The target was a TetR/AcrR family transcriptional regulator from Actinomycetes.

Target sequence: MTSTDTTATASTSKPAKRGRPGYDRDSLVRVCVEVFNRRGYEATSMGALAEELGISKSAIYHHVKSKEEILDAALSHSLAELEEVVASAAAQDLRAIEELEAIITESVNVLTRSLPYVTLLLRLRGNSELETAALRRRREITLRIAQLIDQAQQDGDIRSDIDARTASRLAMGMVNSIVDWFRPERAEGAAPLAQTVSGLLLGGLRKG

Starting nanobody (numbered sequentially, not by an antibody scheme): EVQLVESGGGLVQAGGSLRLSCVASGITLNNNVVAWYRQPPGNERDWVATIWRDVIFYADSVKGRFTVSRDNAKNTLYLQMNSLEPEDTATYYCWDKNNGIWGQGTLVTVSS

The two are predicted to dock like this:
Amino acid sequence: MTSTDTTATASTSKPAKRGRPGYDRDSLVRVCVEVFNRRGYEATSMGALAEELGISKSAIYHHVKSKEEILDAALSHSLAELEEVVASAAAQDLRAIEELEAIITESVNVLTRSLPYVTLLLRLRGNSELETAALRRRREITLRIAQLIDQAQQDGDIRSDIDARTASRLAMGMVNSIVDWFRPERAEGAAPLAQTVSGLLLGGLRKG
Amino acid sequence: EVQLVESGGGLVQAGGSLRLSCVASGITLNNNVVAWYRQPPGNERDWVATIWRDVIFYADSVKGRFTVSRDNAKNTLYLQMNSLEPEDTATYYCWDKNNGIWGQGTLVTVSS
């Protein structure tokens, strides 16, 4: 049960809100991830998180034991969504090029829907076992896409003059670049974005 | 050489449970798209479940009753089948999508 209101203040000071928002664990993790994305994960201490959020360190520790637990929760969230895209497409009886198109389209939807979490995933440096494990999971997605491109080449659906691994990295690069410029507040454009990305990638890959 | 060998089939009473195994050689199951299918007598093969990495999708007809798991050390995929019904009677197959390879199947018969 949370109760938060905005409180008006005197003319020469910034408005103050009456009370602070109550965080559950999921909402706390989300706002911490946004801080990590602005300041860098490595550079952000628990104290800096508390300051940014306007709460005590003990309020943060009520929900999570460490900065690493916040990172783990965020990476698990984004990786689970992306892995589900791959597995869901794989479970369908589709030609390889159709499976690839489904993965590209749904990956764009995941990025736009879960932008802060995917941004954090894409900016990992691999400085810990946790981060290294997450990077391996990312690599497996890219490898599956390369396998699909290779199969689609054998099927005669994708041009044979390009290396499948290179094409996969470029395709993922195009999809991933969305985190650098997409504005969620303009979400009514999300479906056309997925279609645009799919059209550009498949237009370049299809055997002509 | 890639091979998939299913085992664990047999006769079971309705309401009972059975666990099937699919042992792989020549591939690492964790890296591939792997699935369970079943073929009821006189019918086409029906999809049961698909696993890629740690993500599993089930056919509606088996959700909540069947569970897929994997033992990476043994390179073995399992299908735990609970609350079995006569309609579950079929030969069960393991399929590796990456290589297009089927196992030889294991027969499950569910008696009323």
């Amino acid at each position: 049960m949370t109760s938060t209101d905005t409180t008006a203040t005197a003319s020469t000071s910034k408005p103050a809100k009456r009370g602070r928002p109550g965080y559950d664990r999921d909402s706390l993790v989300r706002v911490c991830v946004e801080v990590f994305n602005r300041r860098g994960y490595e550079a952000t201490s628990m104290g800096a998180l508390a300051e940014e959020l306007g709460i005590s360190k003990s309020a943060i520790y009520h929900h999570v034991k460490s900065k690493e637990e916040i990172l783990d929760a965020a990476l698990s969230h984004s990786l689970a969504e992306l892995e589900e895209v791959v597995a869901s497409a794989a479970a369908q009886d589709l030609r390889a090029i159709e499976e690839l198109e489904a993965i590209i389209t749904e990956s764009v939807n995941v990025l736009t829907r879960s932008l802060p979490y995917v941004t954090l995933l894409l900016r990992l440096r691999g400085n810990s076992e946790l981060e290294t494990a997450a990077l391996r999971r990312r690599r497996e997605i890219t490898l599956r896409i390369a396998q699909l491109i290779d199969q689609a080449q054998q099927d005669g659906d994708i041009r044979s003059d390009i290396d499948a691994r290179t094409a996969s990295r470029l395709a993922m690069g195009m999809v991933n670049s969305i985190v650098d410029w997409f504005r969620p507040e303009r979400a009514e454009g999300a479906a056309p974005l997925a279609q645009t990305v799919s059209g550009l990638l498949l237009g370049g890959l299809r055997k002509g | 050489e890639v091979q998939l060998v299913e085992s664990g089939g047999g006769l079971v009473q309705a309401g009972g449970s059975l666990r099937l195994s699919c042992v792989a050689s020549g591939i690492t199951l964790n890296n591939n798209v792997v699935a369970w299918y079943r073929q009821p007598p006189g019918n086409e093969r029906d999809w049961v479940a698909t696993i890629w990495r740690d993500v599993i999708f089930y056919a509606d007809s088996v959700k909540g009753r069947f569970t897929v798991s994997r033992d990476n050390a043994k390179n073995t995929l399992y299908l735990q089948m609970n609350s079995l019904e006569p309609e579950d009677t079929a030969t069960y197959y393991c399929w590796d999508k990456n290589n297009g390879i089927w196992g030889q199947g294991t027969l499950v018969t569910v008696s009323s």

All structures and binding outcomes here were computational predictions, and none was measured.

## Round 1: W52

The mutation W52->N, in the binder's CDR2, ranked far worse than the starting design, the first incumbent. Tryptophan had rested against target E83, V86, A87, E140, I141 and R144, whereas the variant could not be placed reliably. Small, polar asparagine probably could not cover that broad helical surface.

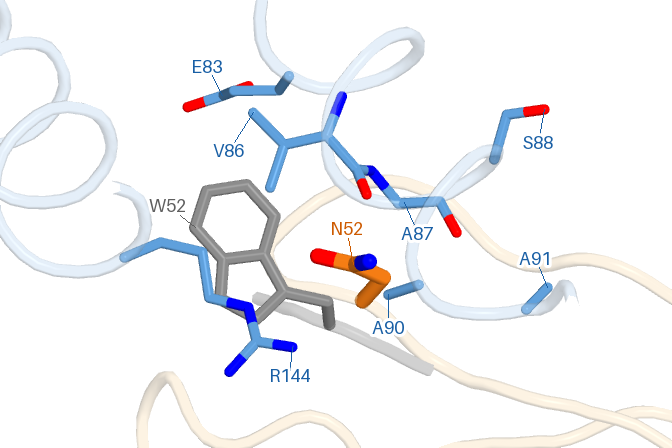
W52->N overlaid on the earlier pose, with the old side chain gray, the new one orange and target residues, including V86, A87 and R144, blue. Dashes in these pictures mark polar contacts in a single prediction; the text follows the consensus of the predictions, so the two can differ.

## Round 2: V33 and R53

Together, V33->F in CDR1 and R53->Q in CDR2 scored far below the incumbent. Valine had touched target A90 and R144, and arginine had lain against target E140. Phenylalanine may have been too bulky, but no dependable pose emerged and neither mutation was tested alone.

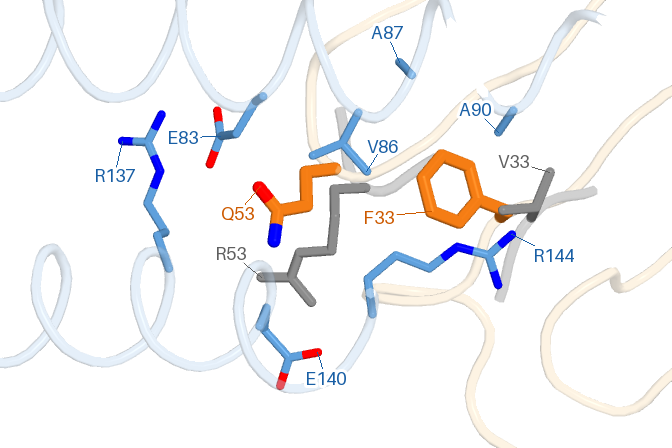
V33->F and R53->Q near target A90, E140 and R144.

## Round 3: W52

With W52->M, the design ranked far worse. Tryptophan's extensive packing gave way to an uncertain pose. Since methionine is nonpolar but flexible, hydrophobicity alone seemed insufficient to replace a flat, rigid ring.

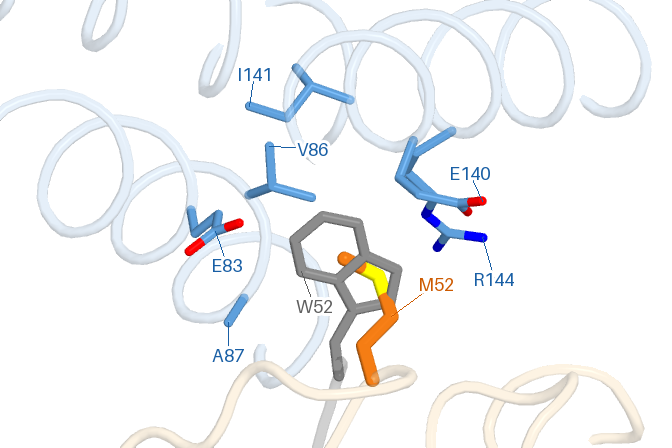
W52->M beside target V86, A87, I141 and R144.

## Round 4: All three CDRs

The combination N31->G, V33->I, F57->K and G100->N ranked about level with the incumbent and was not kept. Isoleucine preserved valine's contacts with target A90 and R144. Lysine replaced phenylalanine's packing against target E84 with a salt bridge, retained A87 and S88, and reached A91. Binder position 31 lost a glancing contact, and position 100 stayed off the interface.

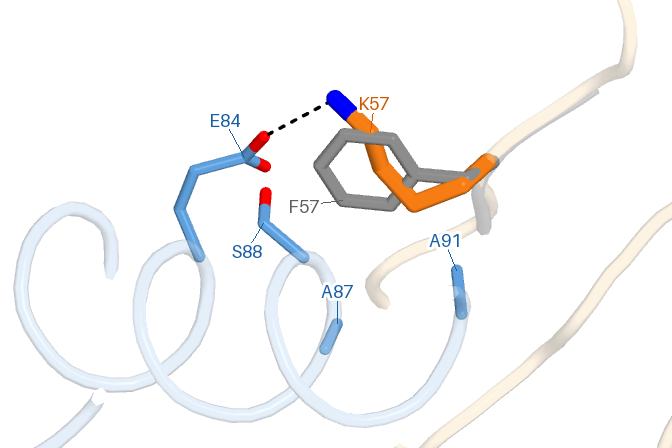
F57->K with target E84, A87, S88 and A91.

## Round 5: All three CDRs

A variant carrying V33->S, V55->L, F57->Y and N98->D scored far below the incumbent. Binder V55 had touched target E83 and A87, and N98 in CDR3 had hydrogen-bonded to target Q147. Without a trustworthy new pose, the contacts could not show which mutation mattered.

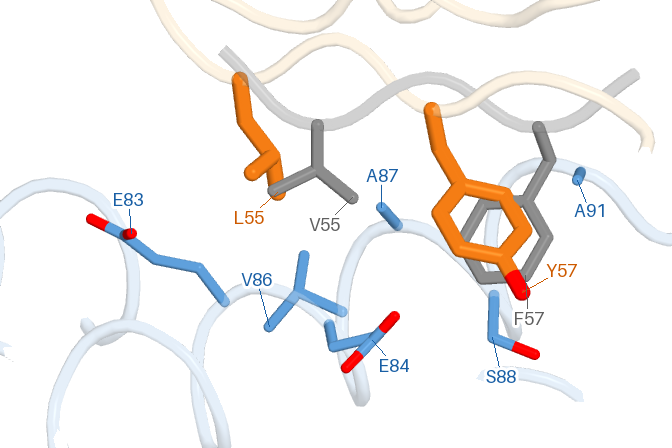
F57->Y and V55->L near target E83, E84, A87 and S88.

## Round 6: W52 and N98

Pairing W52->Y with N98->Y ranked far worse. Binder Y52 kept target E83, V86 and A87 but lost E140, I141 and R144. Binder Y98 traded the hydrogen bond to target Q147 for one to E99, while binder K97 lost its bond to the backbone of target A90. Gains elsewhere, including a salt bridge from binder R53 to target E83, apparently did not compensate.

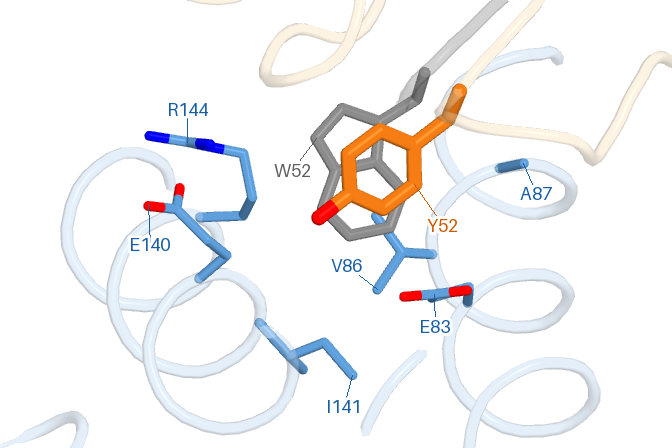
W52->Y among target E83, V86, E140 and I141.

## Round 7: CDR2 and N98

The set W52->F, R53->L, V55->A and N98->S scored above the incumbent and replaced it. Phenylalanine kept all of tryptophan's partners, and leucine extended position 53's packing from target E140 to E83 and R137. Charged side chains have hydrocarbon stems, which can suit such nonpolar neighbours.

Alanine touched target E83 and E84 instead of E83 and A87, and serine preserved the bond to Q147. The backbone of binder D54 gained a hydrogen bond to target E83. CDR2 may have settled more closely, though no single mutation could be credited.

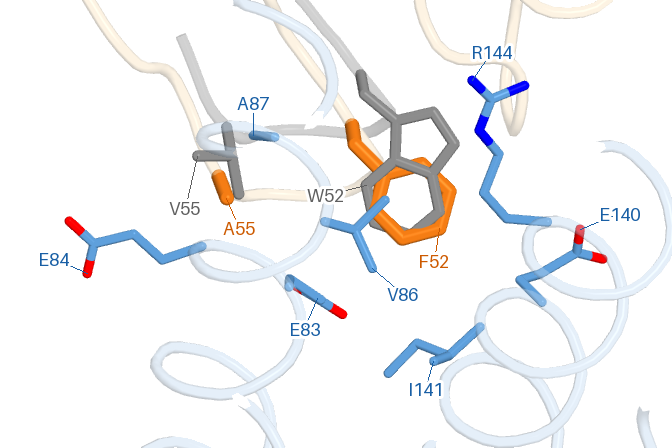
W52->F and V55->A with target E83, E84, V86 and I141.

## Round 8: F52 and F57

Combining F52->M and F57->Y ranked far worse than the new incumbent. Binder F52 had covered the central patch and F57 had touched target S88 and A91, but the variant found no convincing placement. Round 3 made the lost ring at 52 a likely cause.

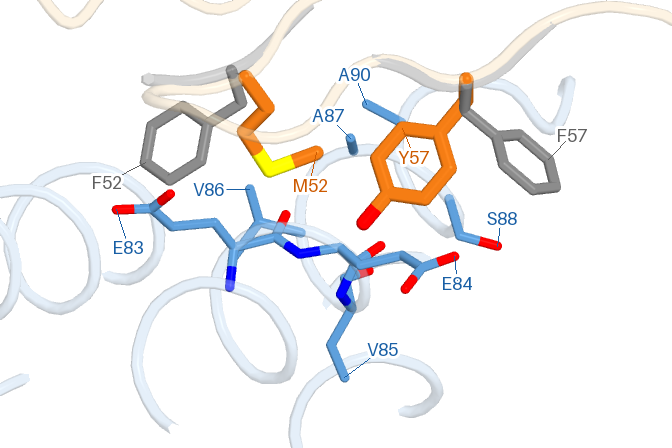
F52->M and F57->Y overlaid on the earlier pose, near target V86, A87 and S88.

## Round 9: S98

On its own, S98->Y scored below the incumbent. Serine's hydrogen bond to target Q147 gave way to one with E99, plus packing against R144, Q147 and L148. The added contact did not help, perhaps because this spot accommodated a small polar group more easily than a ring.

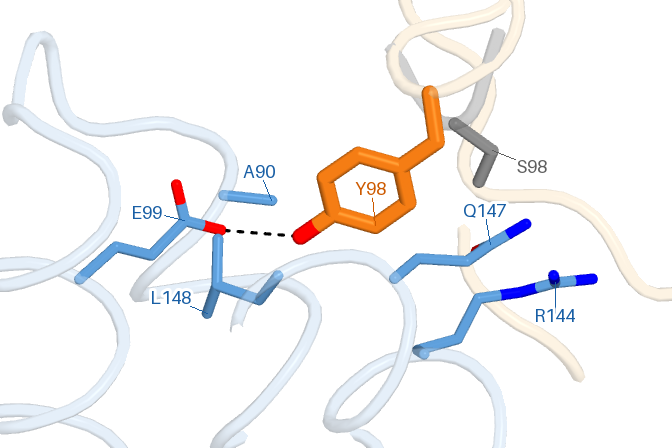
S98->Y beside target E99, R144, Q147 and L148.

## Round 10: Positions 52 to 55

Rewriting CDR2 with F52->L, L53->N, D54->L and A55->K left the design ranking far worse. The old loop had supplied much of the packing, along with a salt bridge from binder D54 to target R137. The variant had no reliable pose, so the individual effects remained unclear.

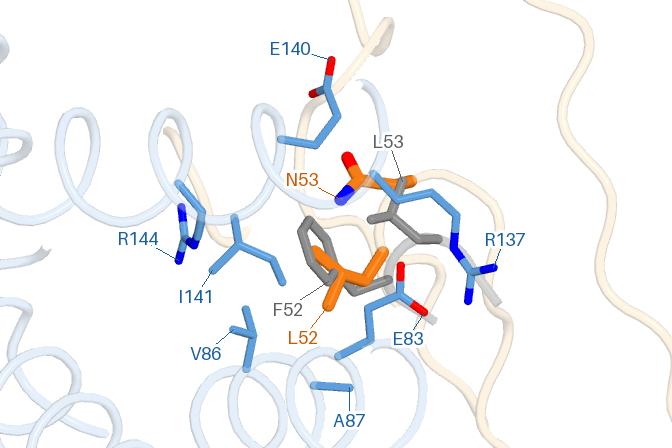
F52->L and L53->N near target E83, V86, R137 and E140.

## Round 11: N30 and N31

The CDR1 pair N30->E and N31->G ranked better, and both were carried forward. Position 30, previously without a stable partner, formed a salt bridge to target R136. Glycine gave up asparagine's hydrogen bond to target E140 and only grazed it. The charge pairing was a plausible benefit, though glycine's backbone freedom may also have contributed.

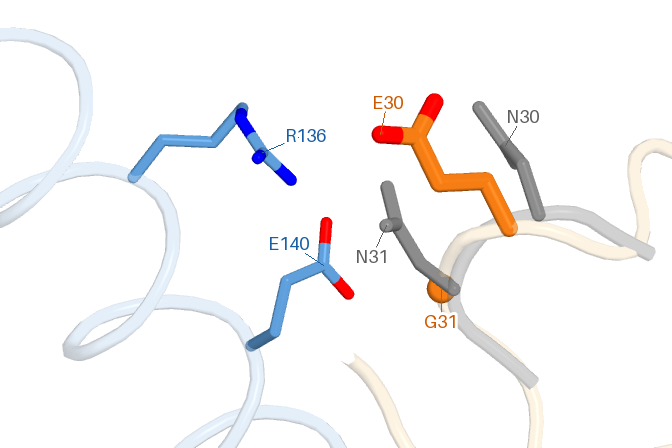
N30->E and N31->G with target R136 and E140.

## Round 12: A55

The single mutation A55->H scored far below the incumbent. Histidine still touched target E83 and E84, but neighbouring binder D54 lost its backbone bond to target E83 and its salt bridge to R137. The larger side chain probably displaced the loop, showing how a mutation can keep its own contacts while disrupting a neighbour's.

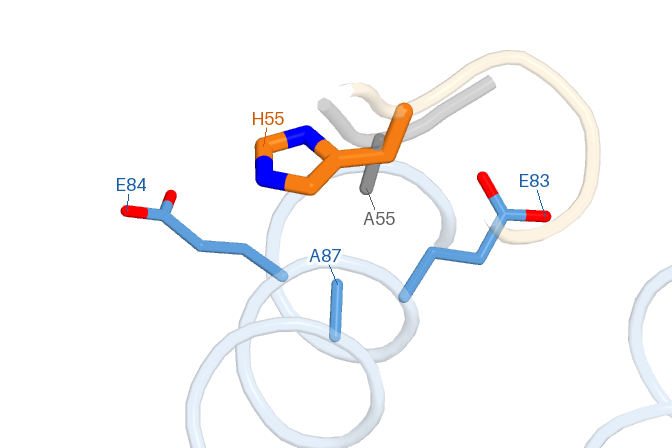
A55->H beside target E83, E84 and A87.

## Round 13: L53 and F57

With L53->P and F57->S, the variant ranked far worse. Proline kept target E83 but lost R137 and E140, while serine merely brushed target S88, where phenylalanine had packed. Binder D54 again lost its bonds, possibly because proline constrained the adjacent backbone.

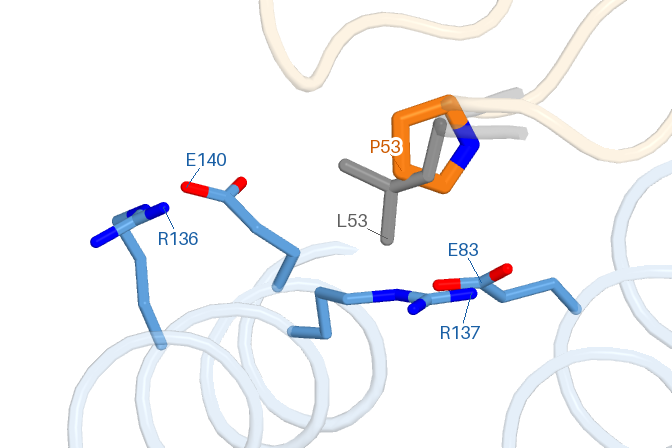
L53->P with target E83, R137 and E140.

## Round 14: D54

Lengthening the acid through D54->E scored about the same, so the incumbent stayed. The backbone bond to target E83 survived, while the salt bridge to R137 became a packing contact. This suggested that the salt bridge itself was replaceable.

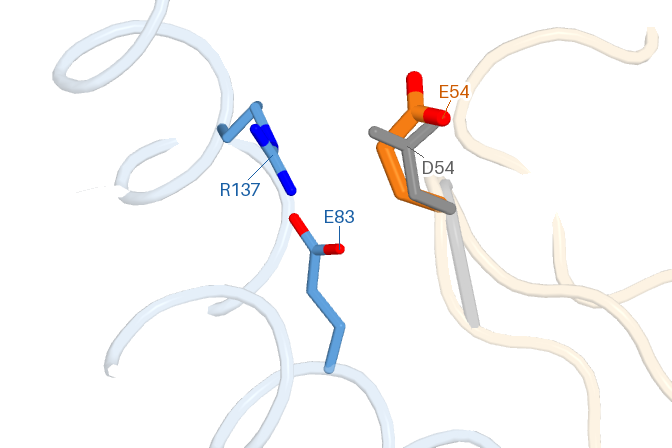
D54->E near target E83 and R137.

## Round 15: F57

F57->V ranked better and became part of the incumbent. By this stage phenylalanine touched only target S88, whereas valine lay against both A87 and S88. A compact, branched side chain probably fitted these small helical residues more snugly.

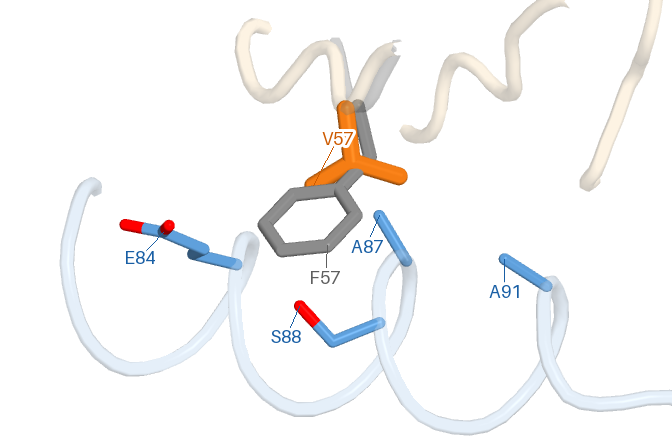
F57->V with target E84, A87, S88 and A91.

## Round 16: F52 and S98

Together, F52->M and S98->N scored below the incumbent. Methionine retained target V86, A87, E140 and I141 but lost E83 and R144. Asparagine hydrogen-bonded to target Q147, which serine now only skimmed. The reduced coverage at 52 seemed the likelier cost, consistent with round 3.

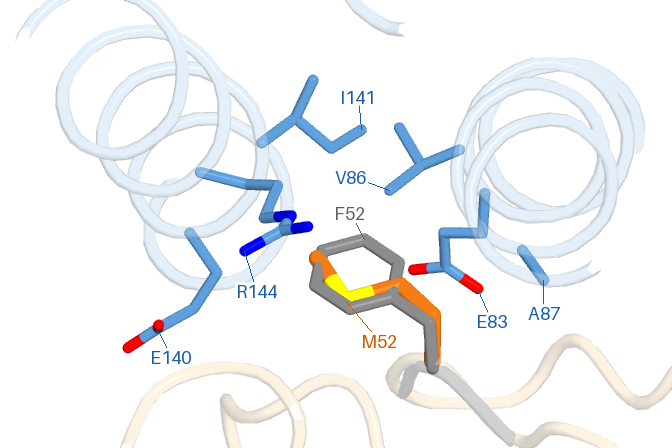
F52->M among target E83, V86, I141 and R144.

## Round 17: G31 and CDR2

The mutations G31->I, F52->L, L53->Y and D54->R ranked far worse as a group. Leucine kept only target V86 from phenylalanine's patch, and tyrosine lost target R137. Arginine put a positive charge near that same R137, presumably turning attraction into repulsion. Contact at binder position 31 remained marginal.

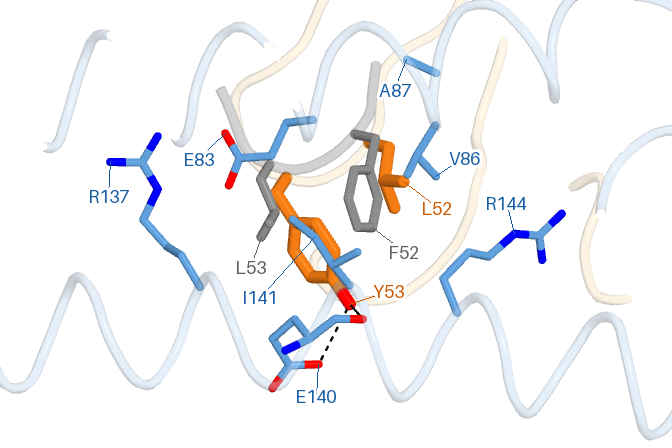
F52->L and L53->Y near target E83, V86, R137 and E140.

## Round 18: F52 and S98

F52->Y with S98->R scored below the incumbent. Tyrosine hydrogen-bonded to the backbone of target E140 but stopped packing against E140, I141 and R144, echoing round 6. Its hydroxyl may have shifted the ring. Binder L53 also lost target R137, and the new arginine leaned on target Q147, leaving the cause unresolved.

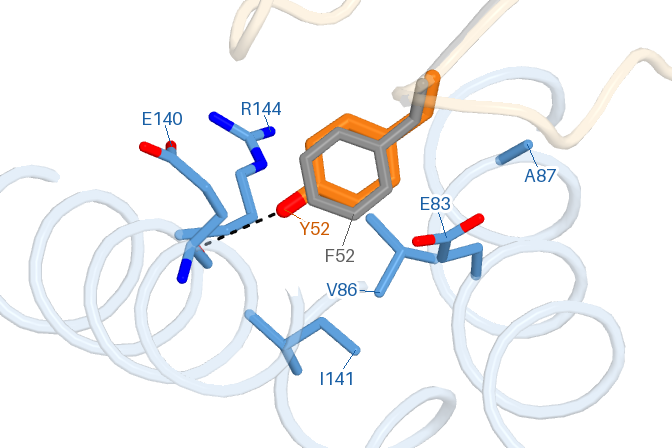
F52->Y beside target V86, E140, I141 and R144.

## The resulting design

The best design came from round 15 and ranked far better than the start, with a confidently predicted interface. It carried N30->E, N31->G, W52->F, R53->L, V55->A, F57->V and N98->S.

Final sequence: EVQLVESGGGLVQAGGSLRLSCVASGITLEGNVVAWYRQPPGNERDWVATIFLDAIVYADSVKGRFTVSRDNAKNTLYLQMNSLEPEDTATYYCWDKSNGIWGQGTLVTVSS

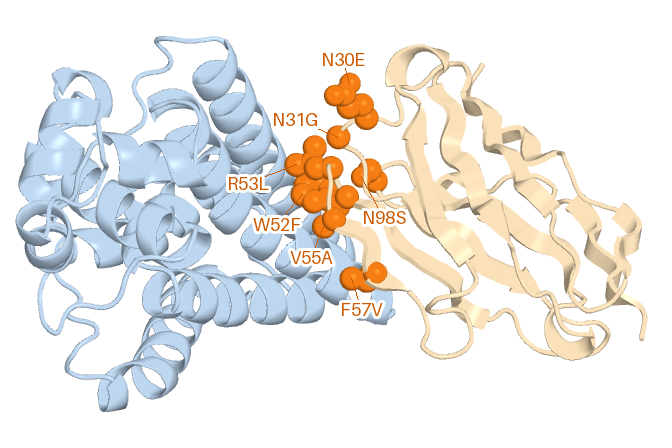
The final complex, with the target pale blue, the binder pale orange and side chains differing from the start as orange spheres.

The predictions favored a binder that laid CDR2 across the target's helices. At its centre, position 52 did best with phenylalanine, which, like tryptophan, spanned target E83, V86, A87, E140, I141 and R144. Around it, the preferred design had leucine at 53, an acid at 54 with its backbone bonded to target E83, small alanine at 55 and compact valine at 57.

Outside that loop, binder V33 packed against target A90 and R144, while binder W47 and T50 touched target A91 and A87, respectively. Binder K97, never varied, paired with target E99 and bonded to the A90 backbone. A small polar residue suited position 98. Glutamate at 30 with glycine at 31 was also favored, although the salt bridge to target R136 was not among the final model's contacts.

The predictions disfavored asparagine or methionine at 52, histidine's bulk at 55 and tyrosine at 98. Leucine or tyrosine at 52, proline at 53 and a positive charge at 54 also looked worth avoiding, though each was tried only alongside other mutations.